Reshaping a nanobody against GspG

The starting design is a 116-residue nanobody set against the helical face and neighbouring loops of GspG, the major pseudopilin of type II secretion in Gammaproteobacteria. All structures and binding effects here are computed, not measured.

Target sequence: LASLVVPNLLGSKEKADRQKAISDIVALENALDMYRLDNGRYPTTEQGLEALIQQPANMADSRNYRTGGYIKRLPKDPWGNDYQYLSPGE

Starting binder: EVQLVESGGGQVETGGSLRLSCQASGSTKNIPLDAWFRQRPGKEREFVATITRSGIITTYGSSVKGRFTISRDNAKSTVYLQMNSLKPEDTAVYYCYAYWRESESWGQGTQVTVSS

Backbone model:
């Protein structure tokens, strides 16, 4: 287990972190697009990314909200921070 | 091939502000992710901020969150880093980063120096 492969994996950790962030962002944007297809708009900035995992309380008329949400869980970035969201609007 | 050029670095006193710009050229259309990294003296390069092509998703390193803001202007192929409430520990070379089609591009860096 303590082979030469382990040092190579450690040497590429920064690249793996960047690749995870890219993968997370793609998944979040795909989920936002699915939300918009179902509900006619992106979540508001106030509703946030949480709208992707449970129906926002202030959705007045959305029976089109997908049961179980649009992403299984909100990822954190590889450096331990929450992704921030700014609604593009309609 | 994408080329990135940073600008806006310089010297500023503690508590001051600077705005960094990253101009992209070459085959830059639809770059899906841009970021800023920095390398402080004697330290490894560390993450500062990232933004998607659309600007919808951002994230920040915990040491800069609330003080730095990343933004972009896709018509100008430019990504910005607004740095407020600067501290001496923000002294570093700041690098612009772009990821596209399994390729990574880095700028040559711009020096930011925050004096006490």
């Amino acid at each position: 287990l303590a082979s030469l492969v382990v040092p190579n994996l450690l040497g590429s950790k920064e690249k793996a972190d960047r690749q995870k962030a890219i993968s997370d962002i793609v998944a979040l944007e795909n989920a936002l697009d699915m939300y918009r297809l179902d509900n006619g708009r992106y979540p508001t900035t106030e509703q946030g990314l949480e709208a992707l995992i449970q129906q926002p309380a202030n959705m007045a008329d959305s029976r089109n909200y997908r049961t179980g949400g649009y992403i299984k869980r909100l990822p954190k970035d590889p450096w331990g921070n929450d992704y921030q969201y700014l609604s593009p609007g309609e | 091939e994408v080329q990135l050029v940073e600008s806006g670095g310089g010297q500023v006193e503690t508590g001051g502000s600077l705005r960094l710009s990253c101009q992209a050229s070459g085959s830059t259309k639809n770059i899906p992710l841009d970021a800023w990294f920095r390398q402080r003296p004697g330290k490894e390069r560390e993450f500062v901020a990232t933004i998607t092509r659309s600007g919808i998703i951002t994230t920040y390193g915990s040491s800069v969150k609330g003080r730095f803001t990343i933004s972009r202007d896709n018509a100008k192929s430019t990504v910005y880093l607004q740095m407020n409430s600067l501290k001496p520990e923000d002294t570093a070379v700041y690098y612009c980063y772009a990821y596209w089609r399994e390729s990574e591009s880095w700028g040559q860096g711009t020096q930011v120096t925050v004096s006490s």

Numbering is sequential along each chain, not by an antibody scheme. The binder's CDR2 loop lies across target Ile25, Leu28 and Glu29 and pairs its backbone with target Gln84 and Leu86. CDR1, CDR3 and framework residues meet target Glu14, Arg18, Ile22 and Trp79. Every swap is in the binder, and each variant is compared with the reference, the best design so far.

How does Leu33→Ile alter recognition of the target?

Prediction: Recognition is essentially unchanged, so Leu33 stays. Both isomers rest against target Ile22 and Ile25, a hydrophobic patch that seems indifferent to where the side chain branches.

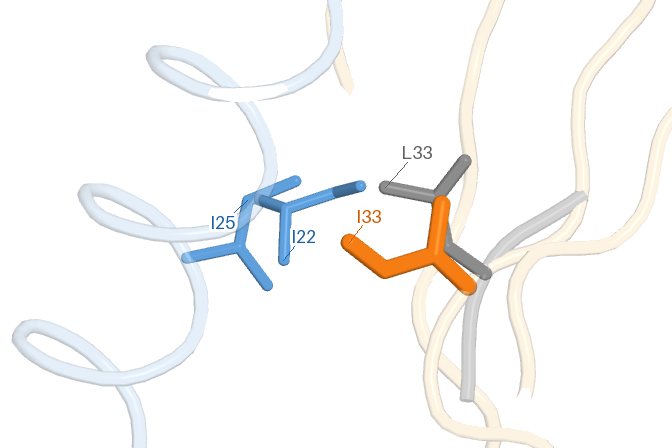
Leu33→Ile beside target Ile22 and Ile25, with the old side chain gray, the new one orange and target residues blue. The close-ups each come from a single predicted structure, whose polar contacts are dashed; the description keeps to bonds found in a majority of the models.

Would Ile56→Arg help or hurt the interaction?

Prediction: Help, and this becomes the reference. Arginine keeps isoleucine's contacts with target Tyr85 and Pro88 and the backbone bond to Leu86. It also reaches target Tyr42 and forms salt bridges with Glu29 and Asp33. A long chain with a polar tip plausibly suits this aromatic surface with its acidic rim.

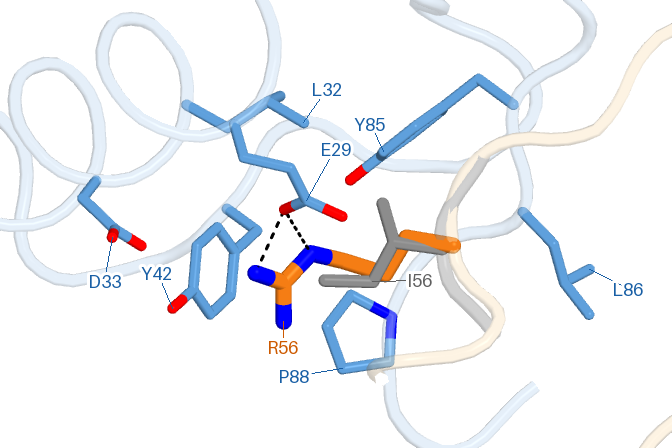
Ile56→Arg among target Glu29, Asp33, Tyr42, Tyr85 and Pro88.

What verdict would you give Ser54→Val/Gly55→Pro?

Prediction: Unfavourable; binding goes down. Valine meets target Pro88, and proline adds contacts with target Leu32, Tyr42, Tyr85 and Pro88. But target Glu29 loses its bonds to binder Ser54, Thr52 and Arg56, a loss the extra packing apparently cannot repay.

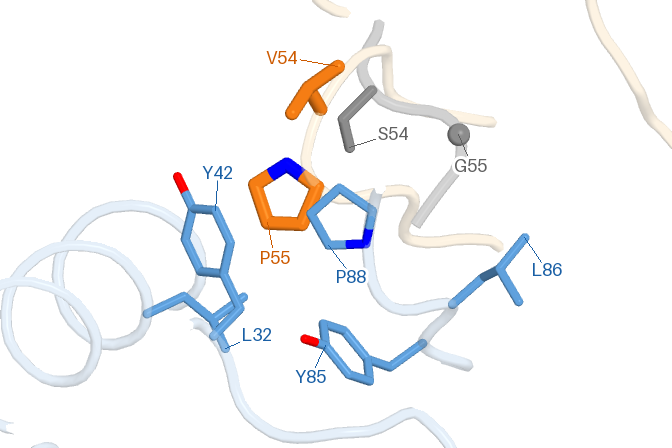
Ser54→Val/Gly55→Pro near target Leu32, Tyr42, Tyr85 and Pro88, with the old binder laid onto the new pose.

Would skipping Thr52→Arg mean missing a better binder?

Prediction: No, binding declines sharply, and no reliable pose emerges. Threonine sits against target Ile25 and hydrogen-bonds to Glu29. Arginine complements that acid in charge but is probably too large for the space.

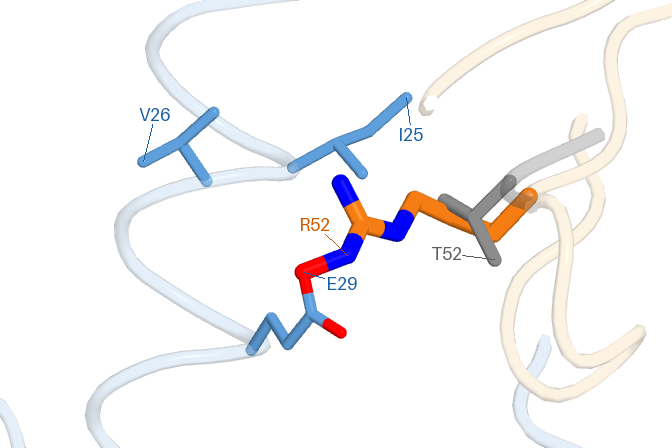
Thr52→Arg near target Ile25, Val26 and Glu29.

How does Ser54→Tyr/Ile57→Thr alter recognition?

Prediction: Recognition worsens greatly, and the binder cannot be placed with confidence. A bulky ring replaces a small hydrogen-bond partner of target Glu29, while a shorter, polar residue replaces the isoleucine nestled against target Leu28, Glu29, Leu32 and Tyr83. Either could be responsible.

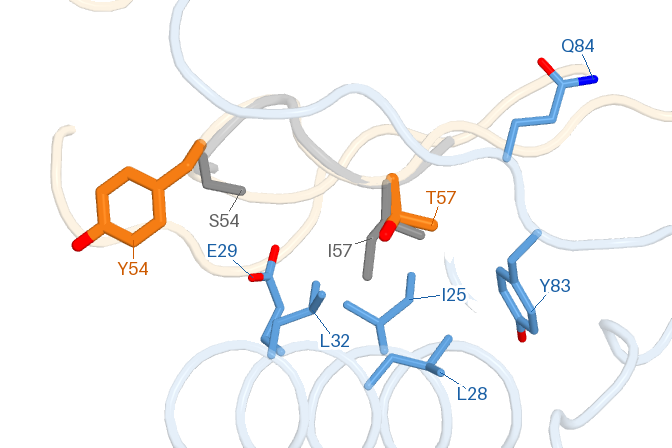
Ser54→Tyr/Ile57→Thr near target Leu28, Glu29, Leu32 and Tyr83, with the variant laid onto the earlier pose.

Would Ile57→Asn/Glu104→Asp help or hurt?

Prediction: Hurt, badly, leaving no trustworthy pose. Asparagine brings an amide to a largely hydrophobic site, and aspartate shortens the side chain that formed a salt bridge with target Arg18. Their effects cannot be separated.

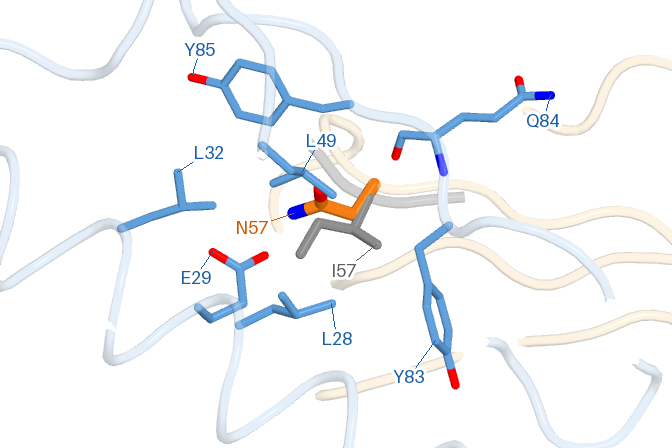
Ile57→Asn near target Leu28, Leu32 and Tyr83, with the variant laid onto the earlier pose.

What is the verdict on Thr50→Pro/Tyr99→Thr?

Prediction: Unfavourable; binding falls. Proline presses closer to target Ile25, but threonine only grazes target Ile22, where tyrosine packed. The salt bridge from binder Arg45 to target Glu14 also goes, as do hydrogen bonds to target Asn81 and Asp82, suggesting a shift across the interface.

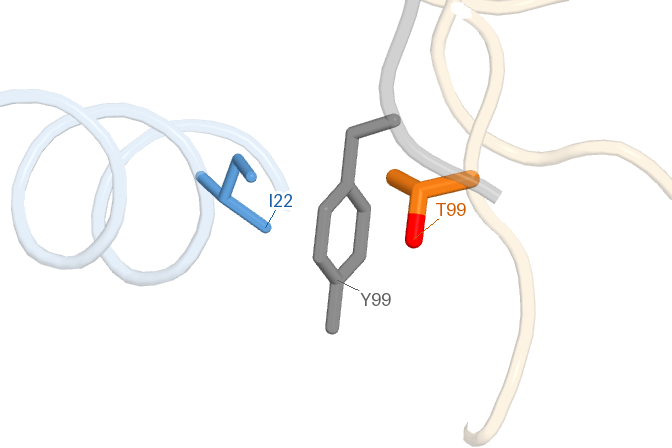
Tyr99→Thr beside target Ile22.

Would leaving out Thr59→Lys cost us a better binder?

Prediction: No, it binds far worse, with no dependable pose. Threonine hydrogen-bonds to target Asp77 and the Asp82 backbone while touching Tyr83. Despite the nearby acids, lysine is probably too long to reproduce that close fit.

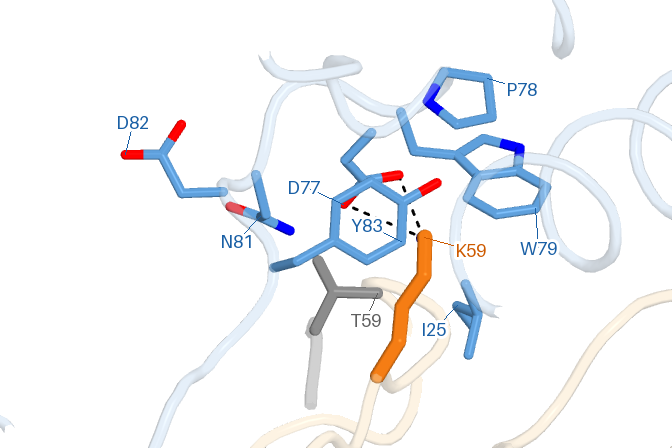
Thr59→Lys near target Asp77, Trp79, Asp82 and Tyr83.

What does Thr58→Ile do to recognition?

Prediction: Recognition is about the same, and Thr58 stays. Isoleucine adds a contact with target Leu86, while binder Ser62 loses a hydrogen bond to target Asn81. The backbone bond to target Gln84 survives, and likely matters more here than the side chain.

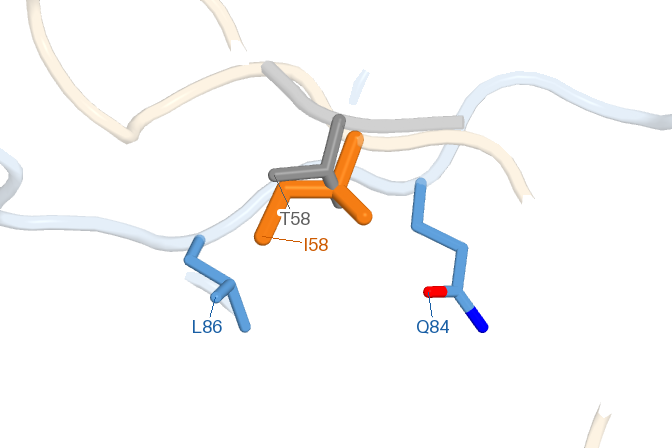
Thr58→Ile beside target Gln84 and Leu86.

Does Ile57→Lys help or hurt?

Prediction: It hurts severely, and no convincing pose is found. Although target Glu29 is close, lysine would bring a charge against target Leu28, Leu32 and Tyr83, where shedding its water is likely to be costly.

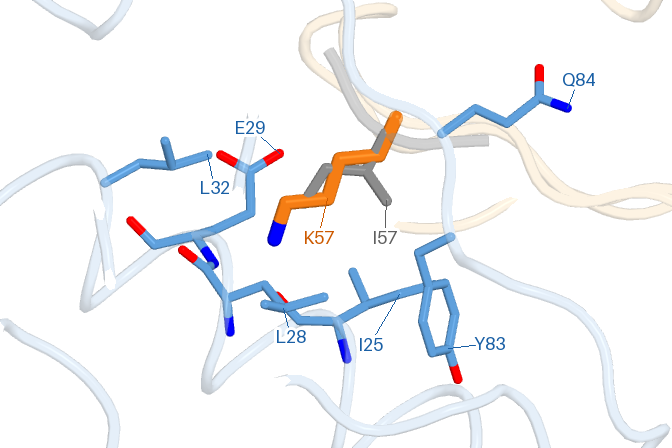
Ile57→Lys near target Leu28, Glu29, Leu32 and Tyr83, with the variant laid onto the earlier pose.

How would you judge Ser54→Gly/Ile57→Leu?

Prediction: Unfavourable; binding drops. Glycine gives up serine's hydrogen bond to target Glu29. Leucine stays in the hydrophobic site but trades target Tyr83 for Leu49 and Tyr85. The missing bond, the altered fit or both could explain the decline.

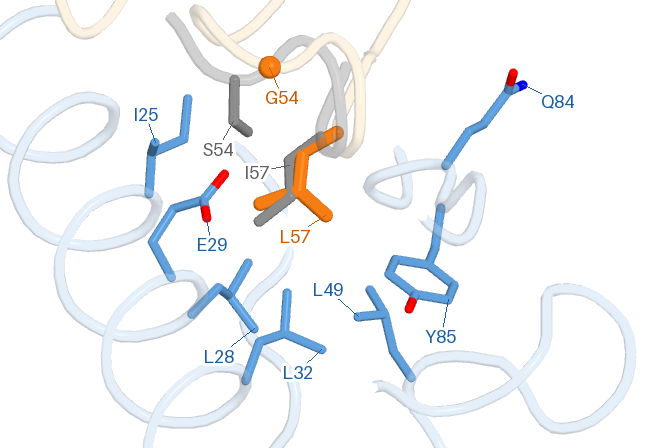
Ser54→Gly/Ile57→Leu near target Leu28, Glu29, Leu32, Leu49 and Tyr85.

Would skipping Thr59→Leu mean missing a better binder?

Prediction: No, binding declines. Leucine touches more of the target loop, adding Trp79 and Asn81, but cannot make threonine's hydrogen bonds to target Asp77 and Asp82. Together with the lysine result, this suggests the position needs a compact hydroxyl side chain.

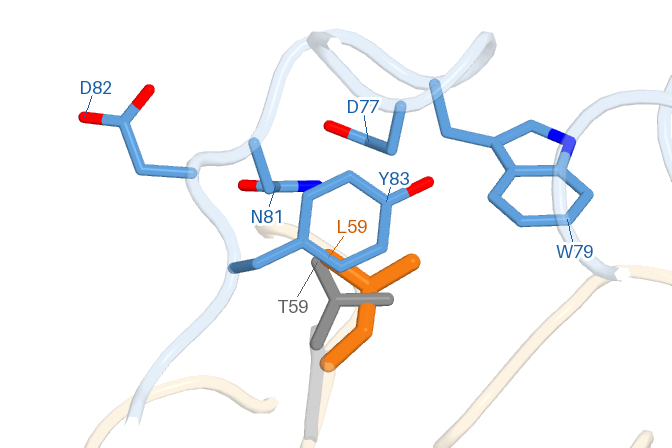
Thr59→Leu among target Asp77, Trp79, Asn81, Asp82 and Tyr83.

How does Thr52→Ser alter recognition?

Prediction: Recognition improves, making this the reference. Serine keeps the hydrogen bond to target Glu29 and now packs against that residue instead of Ile25. Losing a methyl group may let the hydroxyl settle more comfortably, consistent with the crowding inferred for arginine.

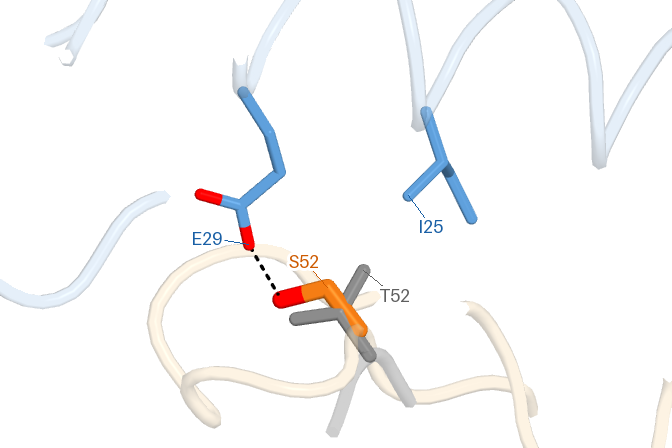
Thr52→Ser beside target Ile25 and Glu29.

Would Pro32→Val/Leu33→Met help or hurt?

Prediction: Help, and both swaps pass into the reference. The contacts do not explain why: methionine covers target Ala21, Ile22 and Ile25 just as leucine did, and valine, like proline, only brushes the helix. Added flexibility may improve the fit, but neither swap can claim the credit alone.

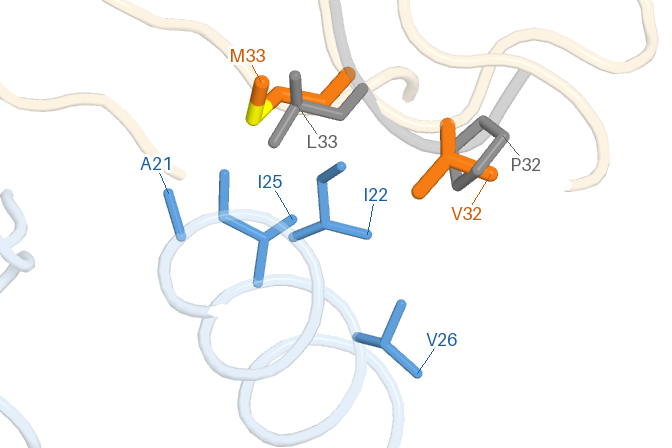
Pro32→Val/Leu33→Met near target Ala21, Ile22, Ile25 and Val26.

What verdict would you give Met33→Pro?

Prediction: Strongly unfavourable; binding falls steeply. Proline makes no lasting contact where methionine covered target Ala21, Ile22 and Ile25, and binder Thr59 loses its bond to target Asp82. The ring probably lacks the reach and may distort CDR1.

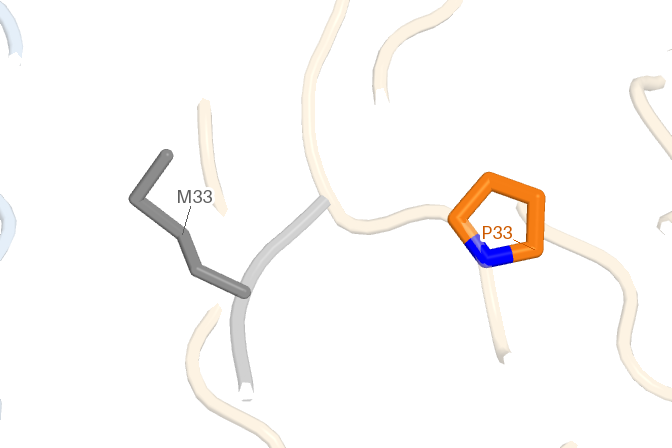
Met33→Pro, with the old binder laid onto the new pose and no target residue close enough to draw.

Would omitting Arg56→Gln/Tyr99→Val mean missing a better binder?

Prediction: No, it binds about the same, and the reference stands. Glutamine loses the salt bridges to target Glu29 and Asp33, but keeps its hold on Tyr85, Pro88 and the Leu86 backbone and adds Leu32. Valine still meets target Ile22. New hydrogen bonds to target Arg18, Glu29 and Asn81 may compensate, so a charge at binder position 56 appears dispensable in this pairing.

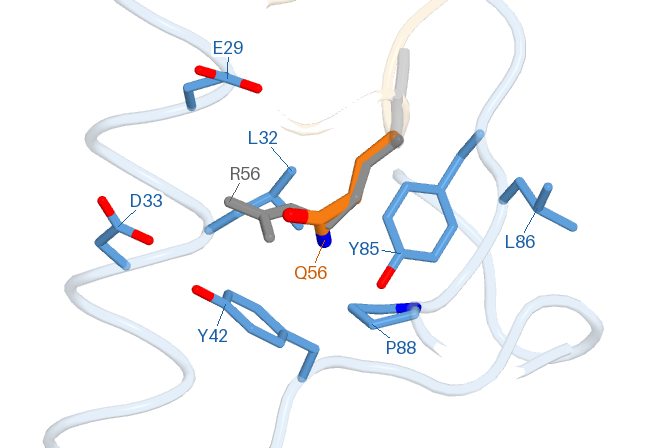
Arg56→Gln among target Glu29, Leu32, Asp33, Tyr85 and Pro88.

How does Ile57→Thr/Tyr99→Leu alter recognition?

Prediction: Recognition worsens greatly. Threonine hydrogen-bonds to target Glu29 and still touches Tyr83 but lets go of Leu28 and Leu32, while the new leucine keeps tyrosine's contact with target Ile22. Lost hydrophobic packing at binder position 57 is the likelier cause, though this pair cannot prove it.

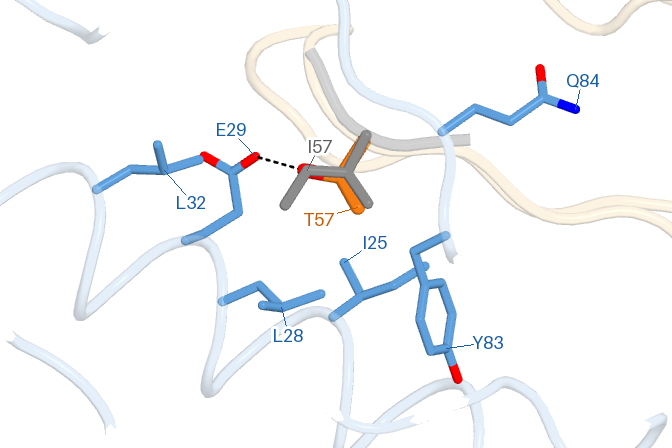
Ile57→Thr near target Leu28, Glu29, Leu32 and Tyr83.

The best design overall carries Pro32→Val/Leu33→Met/Thr52→Ser/Ile56→Arg. It is predicted to bind far better than the starting design, with a confidently modelled interface.

Final binder: EVQLVESGGGQVETGGSLRLSCQASGSTKNIVMDAWFRQRPGKEREFVATISRSGRITTYGSSVKGRFTISRDNAKSTVYLQMNSLKPEDTAVYYCYAYWRESESWGQGTQVTVSS

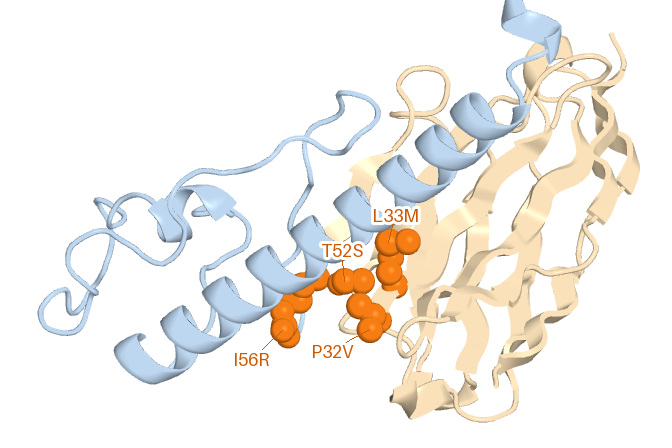
The final complex, with the target pale blue, the binder pale orange and the side chains that differ from the start as orange spheres.

What does this target want from a binder? The predictions favour an interface centred on CDR2, with isoleucine at binder position 57 against target Leu28, Leu32 and Tyr83. Around it they favour small hydroxyl side chains: serines at 52 and 54 for target Glu29, and threonine at 59 for target Asp77 and Asp82. Position 56 suits a long, polar-tipped residue lying over target Tyr85 and Pro88, and the backbone at 56 and 58 should stay paired with target Leu86 and Gln84.

Along the helix, they favour a hydrophobic side chain at binder position 33 that reaches target Ile22 and Ile25, best seen as methionine alongside Val32. Binder Tyr99 on target Ile22 and the salt bridges to target Glu14 and Arg18 remain in the final design, though none is changed in isolation.

The predictions argue against polar or charged residues at binder position 57, long basic ones at 52 or 59, proline at 33, and trading the hydrogen bonds at 54 or 59 for extra packing.